A binder at this site has to cover exposed hydrophobic side chains on a β-sheet while also accommodating the lysines, arginines and aspartates scattered among them. The target was a T9SS type A sorting domain-containing protein from Arachidicoccus ginsenosidivorans, possibly just one domain of it, and the binder was a 126-residue nanobody.

Target sequence: MIQLKAISSIFSIKAYPNPAHDFVNLHLNGVSSPKGKVFIIDLSGKVIKTQVITATDTKIDMAGLATGVYLLKYADGVHDARFRIIKK

Starting nanobody: QVQLQESGGGLVQAGGSLRLSCAASGNTSGLYLMGWYRQAPGKERELVASILSDGDTIYADSVKGRFTISRDNAKNTVYLQMNSLKPEDTAVYYCAADSTDGFEEYVSSGGNYDYWGQGTQVTVSS

Folding the sequences together gives this model.
Amino acid sequence: MIQLKAISSIFSIKAYPNPAHDFVNLHLNGVSSPKGKVFIIDLSGKVIKTQVITATDTKIDMAGLATGVYLLKYADGVHDARFRIIKK
Amino acid sequence: QVQLQESGGGLVQAGGSLRLSCAASGNTSGLYLMGWYRQAPGKERELVASILSDGDTIYADSVKGRFTISRDNAKNTVYLQMNSLKPEDTAVYYCAADSTDGFEEYVSSGGNYDYWGQGTQVTVSS
């Protein structure tokens, strides 16, 4: 079960569009100066992209990635999130 | 399934050092993240450090500069070198791991990893 206590605070995070073509937007609420990282991981467990997150809205470049399913993992030392992104 | 086995906890005086180990076994082919969480009595579980399969790391601010996480990829084992230990570091330390076999989406602040160890006690005396 996902821990809903953290979600009931003001922190939230979205990744869109899904499916994605060239990019995924990462949108954070409840934090004014994010200090985190996002990782794109393929289904073999390989980290294929790492991006530092310092803004509440970040465009993550997916261009050039093969069509398929990826995991998008966000972490900032306090919060963790994982999304399943379909790349077209 | 993945099993996580921790070792290296114990009692140490303030200013001392300990090294924790966590070995992953079972179906480990999809493991992309391993790390350490800790929980002190009466407190919420919190991240200490984590390491990605490519060697990228995340640290809690409270341990930055004192703790170092590392990984032996061939052995699916992560290590936490804990230096300059303080009484505030006293907690049960849990190894945790995420795998591509775990596809559940989540947002959490206490960690919501696919696999967890049983925990090892670290006690730092003044």

Every structure and binding effect described here was computed rather than measured. Numbering runs sequentially along each chain and follows no antibody scheme.

In the starting model, the binder's CDR1 and CDR2 covered target Phe39, Ile41, Val47 and Leu71, while CDR3 ran alongside the target strand from Asp80 to Arg84. Each variant was made from the best design so far.

## Variant 1: Glu104Arg and Glu105Asp

With Glu104Arg and Glu105Asp, the modelled complex seemed more tightly bound. In CDR3, residue 104 kept its backbone hydrogen bond to target Arg82, although the new arginine put like charges close together. Asp105, like the glutamate before it, lay against target Phe83 and hydrogen-bonded to the backbone of Arg84. These contacts did not explain the gain, and neither change could be credited alone. Both were carried forward.

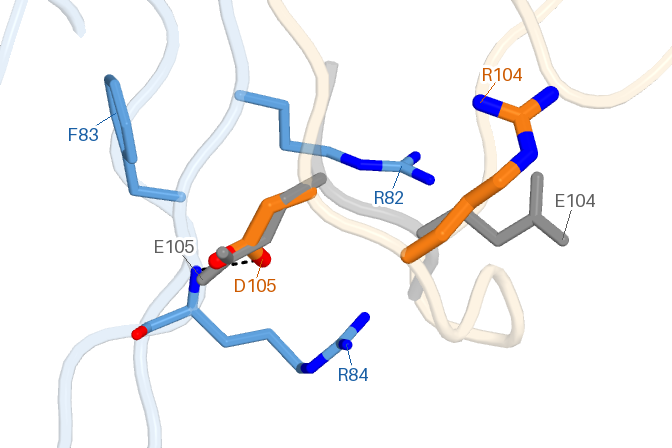
Glu104Arg and Glu105Asp beside target Arg82, Phe83 and Arg84, with old side chains in gray, new ones in orange and target residues in blue. Each close-up shows one of several predicted models, with close polar atoms joined by dashes; a bond that most other predictions lack is treated as absent in the text.

## Variant 2: Val107Trp

Val107Trp appeared highly detrimental to predicted binding. The CDR3 valine had nestled against target Phe11, Ile13 and Ala81, whereas the tryptophan variant could not be placed reliably on the target. This hydrophobic patch probably had room for a small branched side chain but not for an indole ring. Valine stayed.

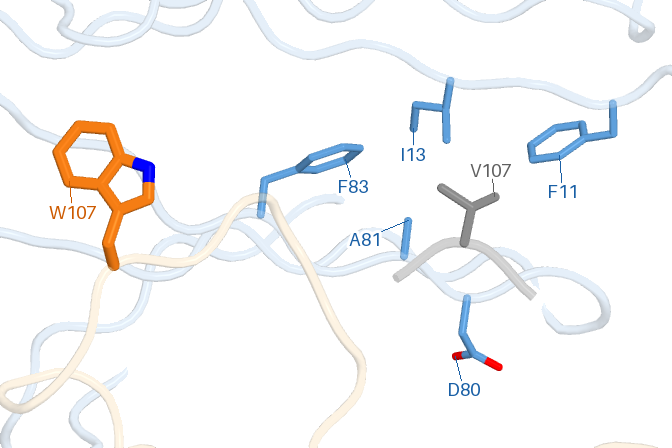
Val107Trp laid onto the earlier design's pose, near target Phe11, Ile13, Ala81 and Phe83.

## Variant 3: Asp105Lys and Val107Tyr

With Asp105Lys and Val107Tyr on the binder, computed affinity fell far below that of the best design so far. No dependable pose emerged, so the new contacts were unknown. Tyrosine may have crowded the valine's patch, and lysine would have brought positive charge toward target Arg82 and Arg84. Either could have been responsible, and both were dropped.

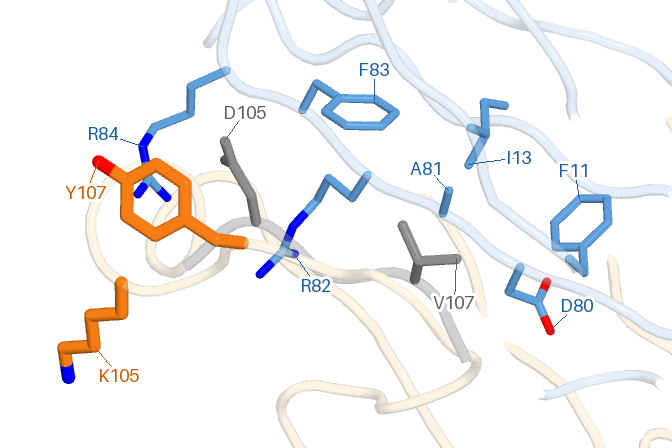
Asp105Lys and Val107Tyr superimposed on the earlier pose, with target Phe11, Ile13 and Asp80 through Arg84.

## Variant 4: Asp105Tyr

Against the target, Asp105Tyr made for a much worse predicted binder. Aspartate had rested on target Phe83 and bonded to the Arg84 backbone, but with tyrosine the binding geometry became uncertain. An aromatic ring beside a phenylalanine can look attractive, yet this spot apparently suited a smaller carboxylate able to accept a backbone hydrogen bond. Aspartate was retained.

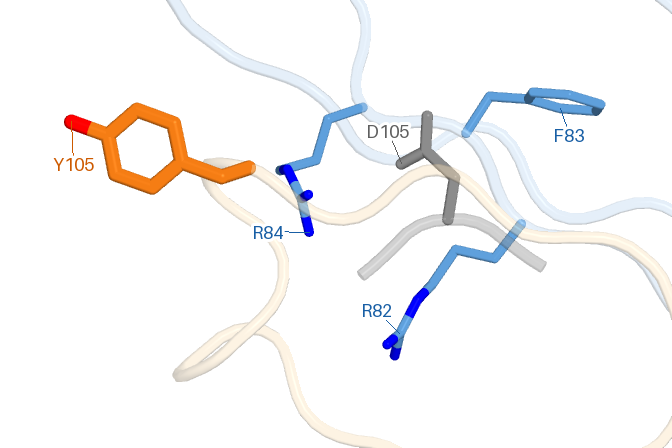
Asp105Tyr laid onto the earlier pose beside target Arg82, Phe83 and Arg84.

## Variant 5: Asp98Glu

The Asp98Glu variant's predicted affinity was higher than that of the best design so far. At the base of CDR3, aspartate had formed salt bridges with target Lys73 and Arg82. Glutamate paired with Lys73 alone and also packed against it, and binder Arg104 no longer had its charge close to target Arg82. The extra methylene plausibly allowed a better fit to the lysine, outweighing the lost bridge. Glu98 was carried forward.

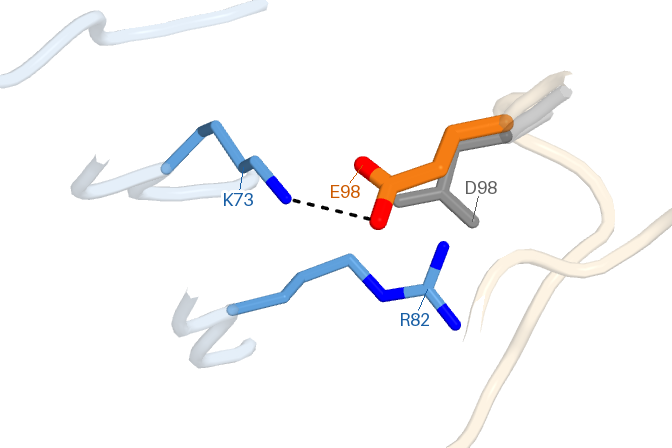
Asp98Glu with target Lys73 and Arg82.

## Variant 6: Ile58Phe

With Ile58Phe, the modelled complex seemed far more loosely bound. In CDR2, isoleucine had fitted against target Lys37, Phe39 and Ala75, and phenylalanine left the model without a trustworthy arrangement. Since both residues are hydrophobic, shape was the likely problem, with a rigid ring failing to fit where a branched chain had. Isoleucine stayed.

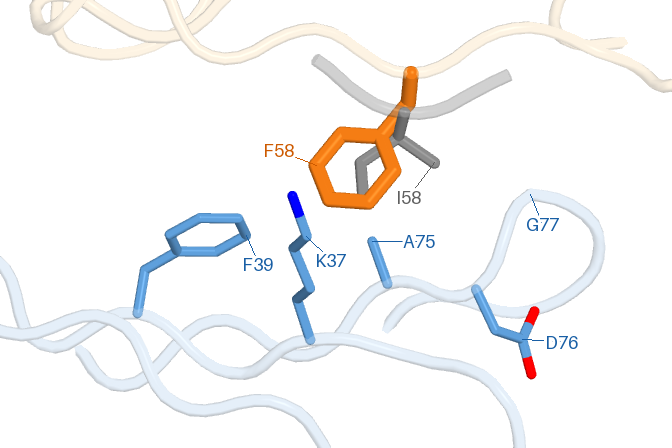
Ile58Phe near target Lys37, Phe39 and Ala75.

## Variant 7: Asp56Thr

Asp56Thr appeared largely inconsequential for predicted binding. Threonine preserved this CDR2 position's contact with target Phe39 but gave up the salt bridge to Lys37, and binder Thr57 lost its backbone hydrogen bond to that lysine. Those polar links may have been worth little, as often happens where water competes for surface charges. The change was not adopted.

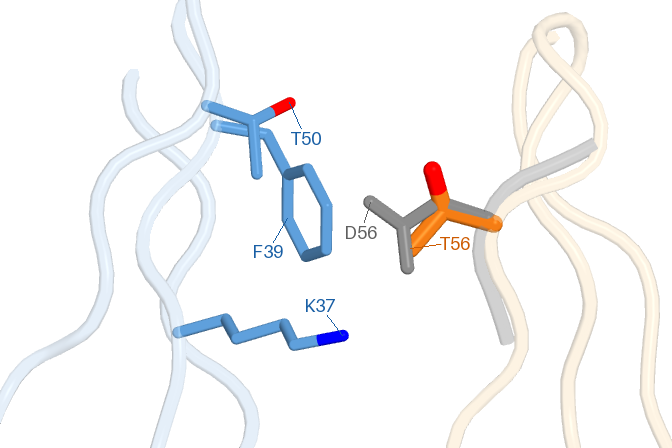
Asp56Thr with target Lys37, Phe39 and Thr50.

## Variant 8: Asp114Leu

With Asp114Leu on the binder, computed affinity dropped sharply relative to the best design so far. This CDR3 aspartate had formed a salt bridge with target Arg82, while leucine found no lasting partner. The binder shifted, and its Tyr32 and Tyr37 lost their hydrogen bonds to target Arg82 and Asp80, respectively. Binder Glu98 picked up Arg82 but also approached the negative Asp80. Asp114, which was retained, probably held the arginine in a position that supported the surrounding network.

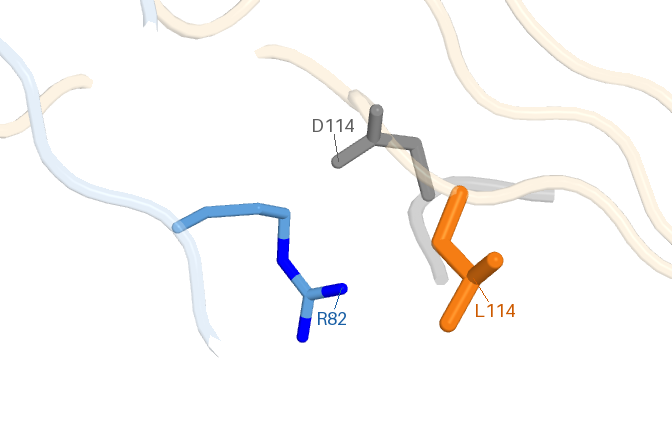
Asp114Leu with target Arg82.

## Variant 9: Asp105Lys and Ser109Val

Asp105Lys with Ser109Val made for a much poorer binder in the prediction, and neither was kept. Asp105 had engaged target Phe83 and Arg84, and Ser109 had only grazed Val78 and His79; neither replacement held a stable contact. Binder Arg104 and Tyr106 also lost hydrogen bonds to target Arg82 and Lys73, respectively. This fitted a preference for an acid at 105, although Ser109Val could have contributed.

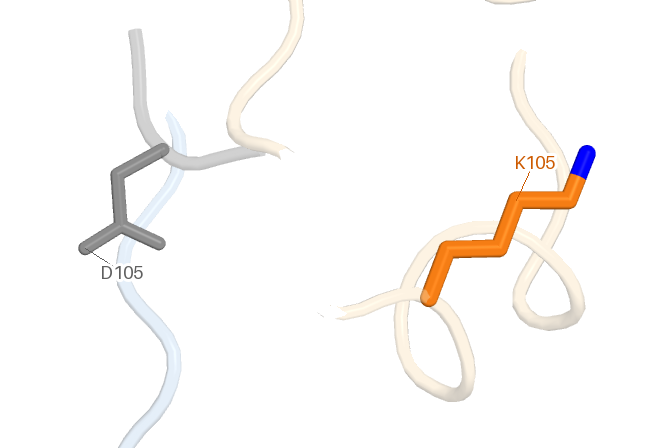
Asp105Lys, with the earlier binder laid onto the new pose and no target residues drawn.

## Variant 10: Phe103Glu

The Phe103Glu variant's expected affinity was about the same as that of the best design so far. Phenylalanine had bonded to target Arg84 through its backbone, whereas glutamate merely brushed Arg82 and Arg84. The ring thus seemed dispensable, and simply placing an acid near arginines did not produce a salt bridge. Phe103 stayed.

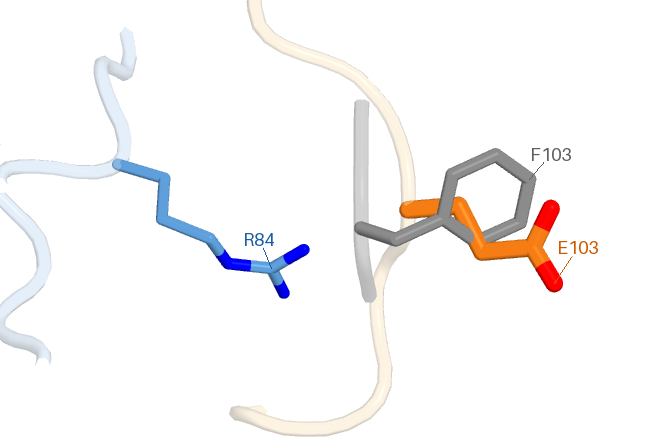
Phe103Glu beside target Arg84.

## Variant 11: Glu98Tyr and Tyr113Trp

With Glu98Tyr and Tyr113Trp, the complex was predicted to be much more loosely bound. Glu98 had paired with target Lys73, and Tyr113 had lightly touched Lys73 and Asp80, but the variant had no convincing placement. Removing the salt bridge, adding bulk in this charged area, or both could have explained the loss. The pair was discarded.

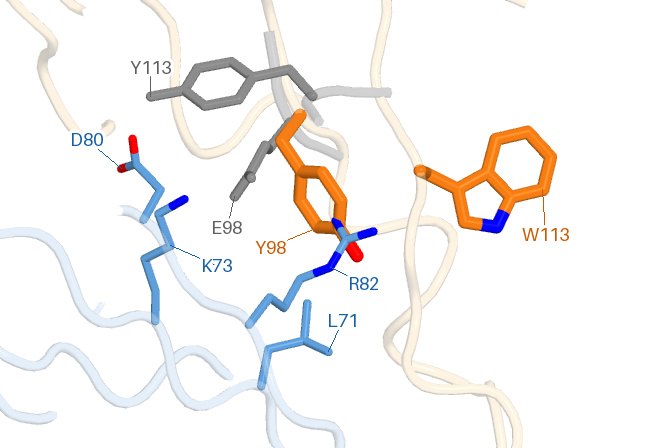
Glu98Tyr and Tyr113Trp laid onto the earlier pose, with target Leu71, Lys73, Asp80 and Arg82.

## Variant 12: Tyr59Gln and Ser108Glu

Tyr59Gln with Ser108Glu appeared detrimental to modelled binding. CDR2 residue 59 remained only marginally in touch with target Gly77. Ser108 had paired backbone to backbone with target Asp80, whereas Glu108 paired with Arg82 and formed a salt bridge to it. Binder Tyr32 and Tyr37 lost their hydrogen bonds to the target. The new charge pair may have pulled CDR3 out of register, though the changes were not tested separately. Neither was kept.

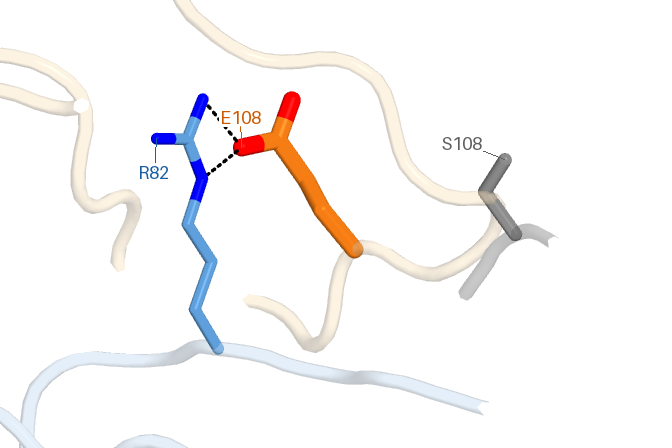
Ser108Glu and target Arg82, with the earlier binder laid onto the new pose.

## Variant 13: Ser29Gly and Gly102Leu

With Ser29Gly and Gly102Leu on the binder, predicted affinity decreased relative to the best design so far. CDR1 residue 29 skimmed target Ser44 before and after, while the backbone hydrogen bond of CDR3 residue 102 moved from target Arg84 to Arg82. Leucine may have disfavored a loop shape open to glycine, or the new glycine may have loosened CDR1. Both changes were set aside.

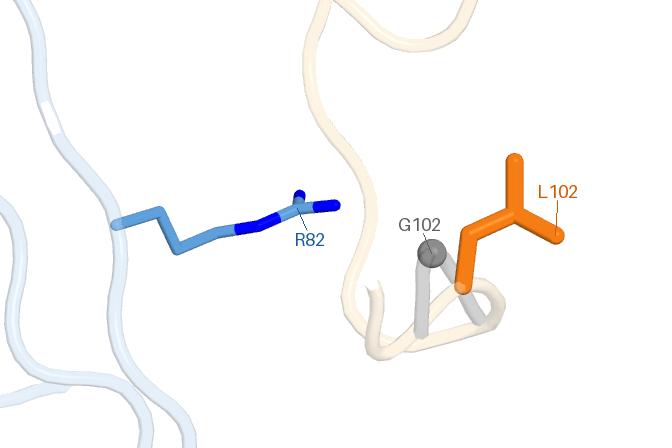
Gly102Leu with target Arg82.

## Variant 14: Asp54Met and Val107Ser

Against the target, Asp54Met and Val107Ser made for a far worse predicted binder and were dropped. Methionine maintained the CDR2 contact with target Val47, but serine scarcely reached the Phe11, Ile13 and Ala81 patch. Binder Asp56 and Thr57 also lost their polar links to target Lys37, a loss tolerated in variant 7. That made the missing hydrophobic packing at 107 the likelier cause, without clearing Asp54Met.

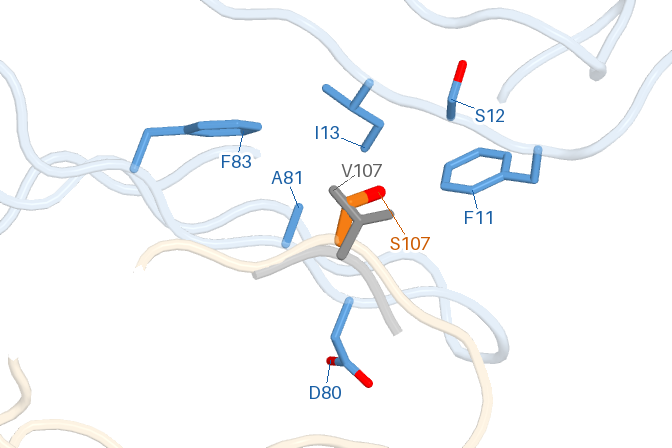
Val107Ser among target Phe11, Ser12, Ile13 and Ala81.

## Variant 15: Leu52Ile and Tyr106Val

For Leu52Ile with Tyr106Val, computed affinity was much lower than for the best design so far. In CDR2, residue 52 lost target Val47, and Ile58 came away from target Phe39. Val106 kept the backbone pairing and packing with target Arg82, but lacked tyrosine's hydrogen bond to Lys73 and its contacts with Asp80 and Ala81. Valine was presumably too short to span that surface, but both loops lost contacts, so the blame could not be assigned. Neither change was kept.

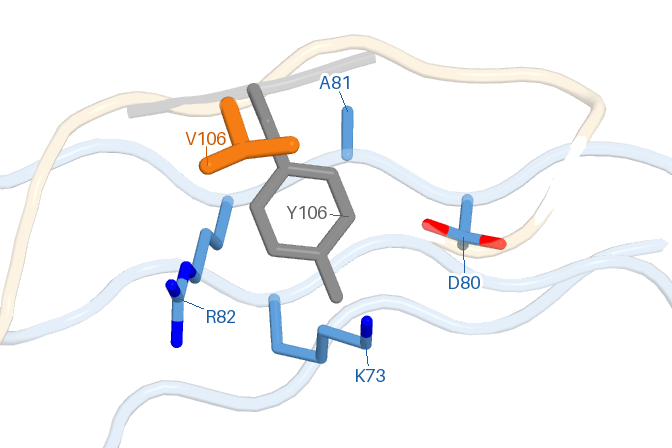
Tyr106Val with target Lys73, Asp80, Ala81 and Arg82.

## Variant 16: Arg104Gly and Asp105Glu

With Arg104Gly and Asp105Glu, the modelled complex seemed about as tightly bound as before. Glycine preserved the backbone hydrogen bond to target Arg82, suggesting that position 104 worked mainly through its main chain. Glutamate kept aspartate's contacts with target Phe83 and Arg84 and added some packing against the latter. With no clear gain, the pair was not adopted.

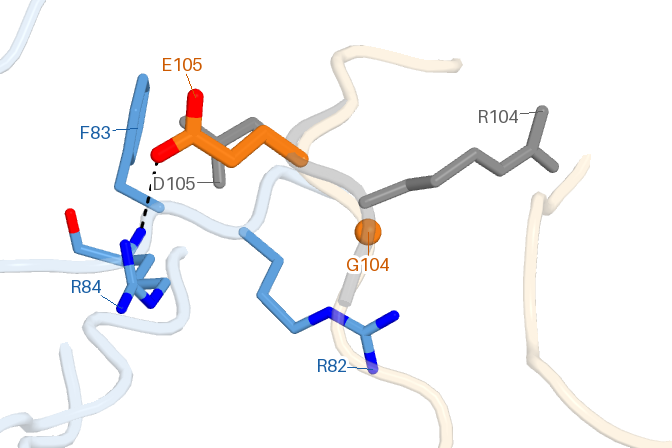
Arg104Gly and Asp105Glu beside target Arg82, Phe83 and Arg84.

## The resulting design

The best design overall was variant 5, carrying Asp98Glu, Glu104Arg and Glu105Asp. It was predicted to bind far better than the starting nanobody, and its interface was modelled with confidence.

Final sequence: QVQLQESGGGLVQAGGSLRLSCAASGNTSGLYLMGWYRQAPGKERELVASILSDGDTIYADSVKGRFTISRDNAKNTVYLQMNSLKPEDTAVYYCAAESTDGFRDYVSSGGNYDYWGQGTQVTVSS

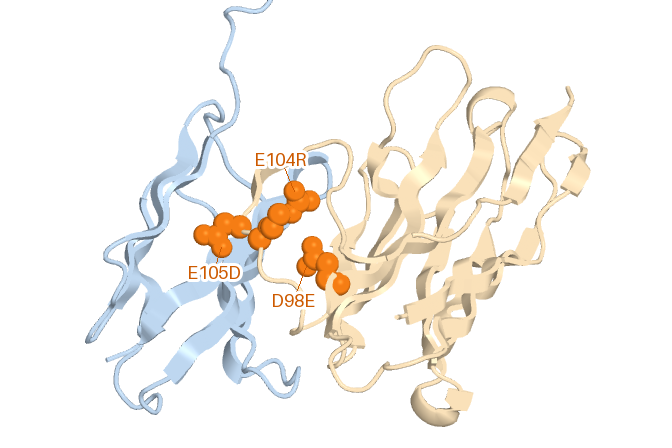
The whole final complex, with the target in pale blue, the binder in pale orange and the side chains that differ from the start as orange spheres.

## What this target wants from a binder

The predictions favored a CDR3 held along target Asp80 to Arg84 by backbone hydrogen bonds, notably from binder positions 104, 106 and 108. Along that stretch they favored aspartate or glutamate at 105, a compact hydrophobe such as valine at 107 and, on less direct evidence, tyrosine at 106. They also favored well-placed acids, with binder Glu98 facing target Lys73 and binder Asp114 facing target Arg82.

Over the hydrophobic face, the favored design set binder Tyr32 against target Ile41 and Leu71, and the aliphatic Leu52 and Ile58 against target Phe39. Binder positions 56, 103 and 104 tolerated the substitutions tried.

The predictions argued most clearly against aromatic bulk at 58, 105 or 107, and against trading the acid at 114 for a hydrophobe. Paired changes also cast doubt on lysine at 105, serine at 107, and substitutions at 102 or 108 that moved CDR3's backbone bonds to different target residues.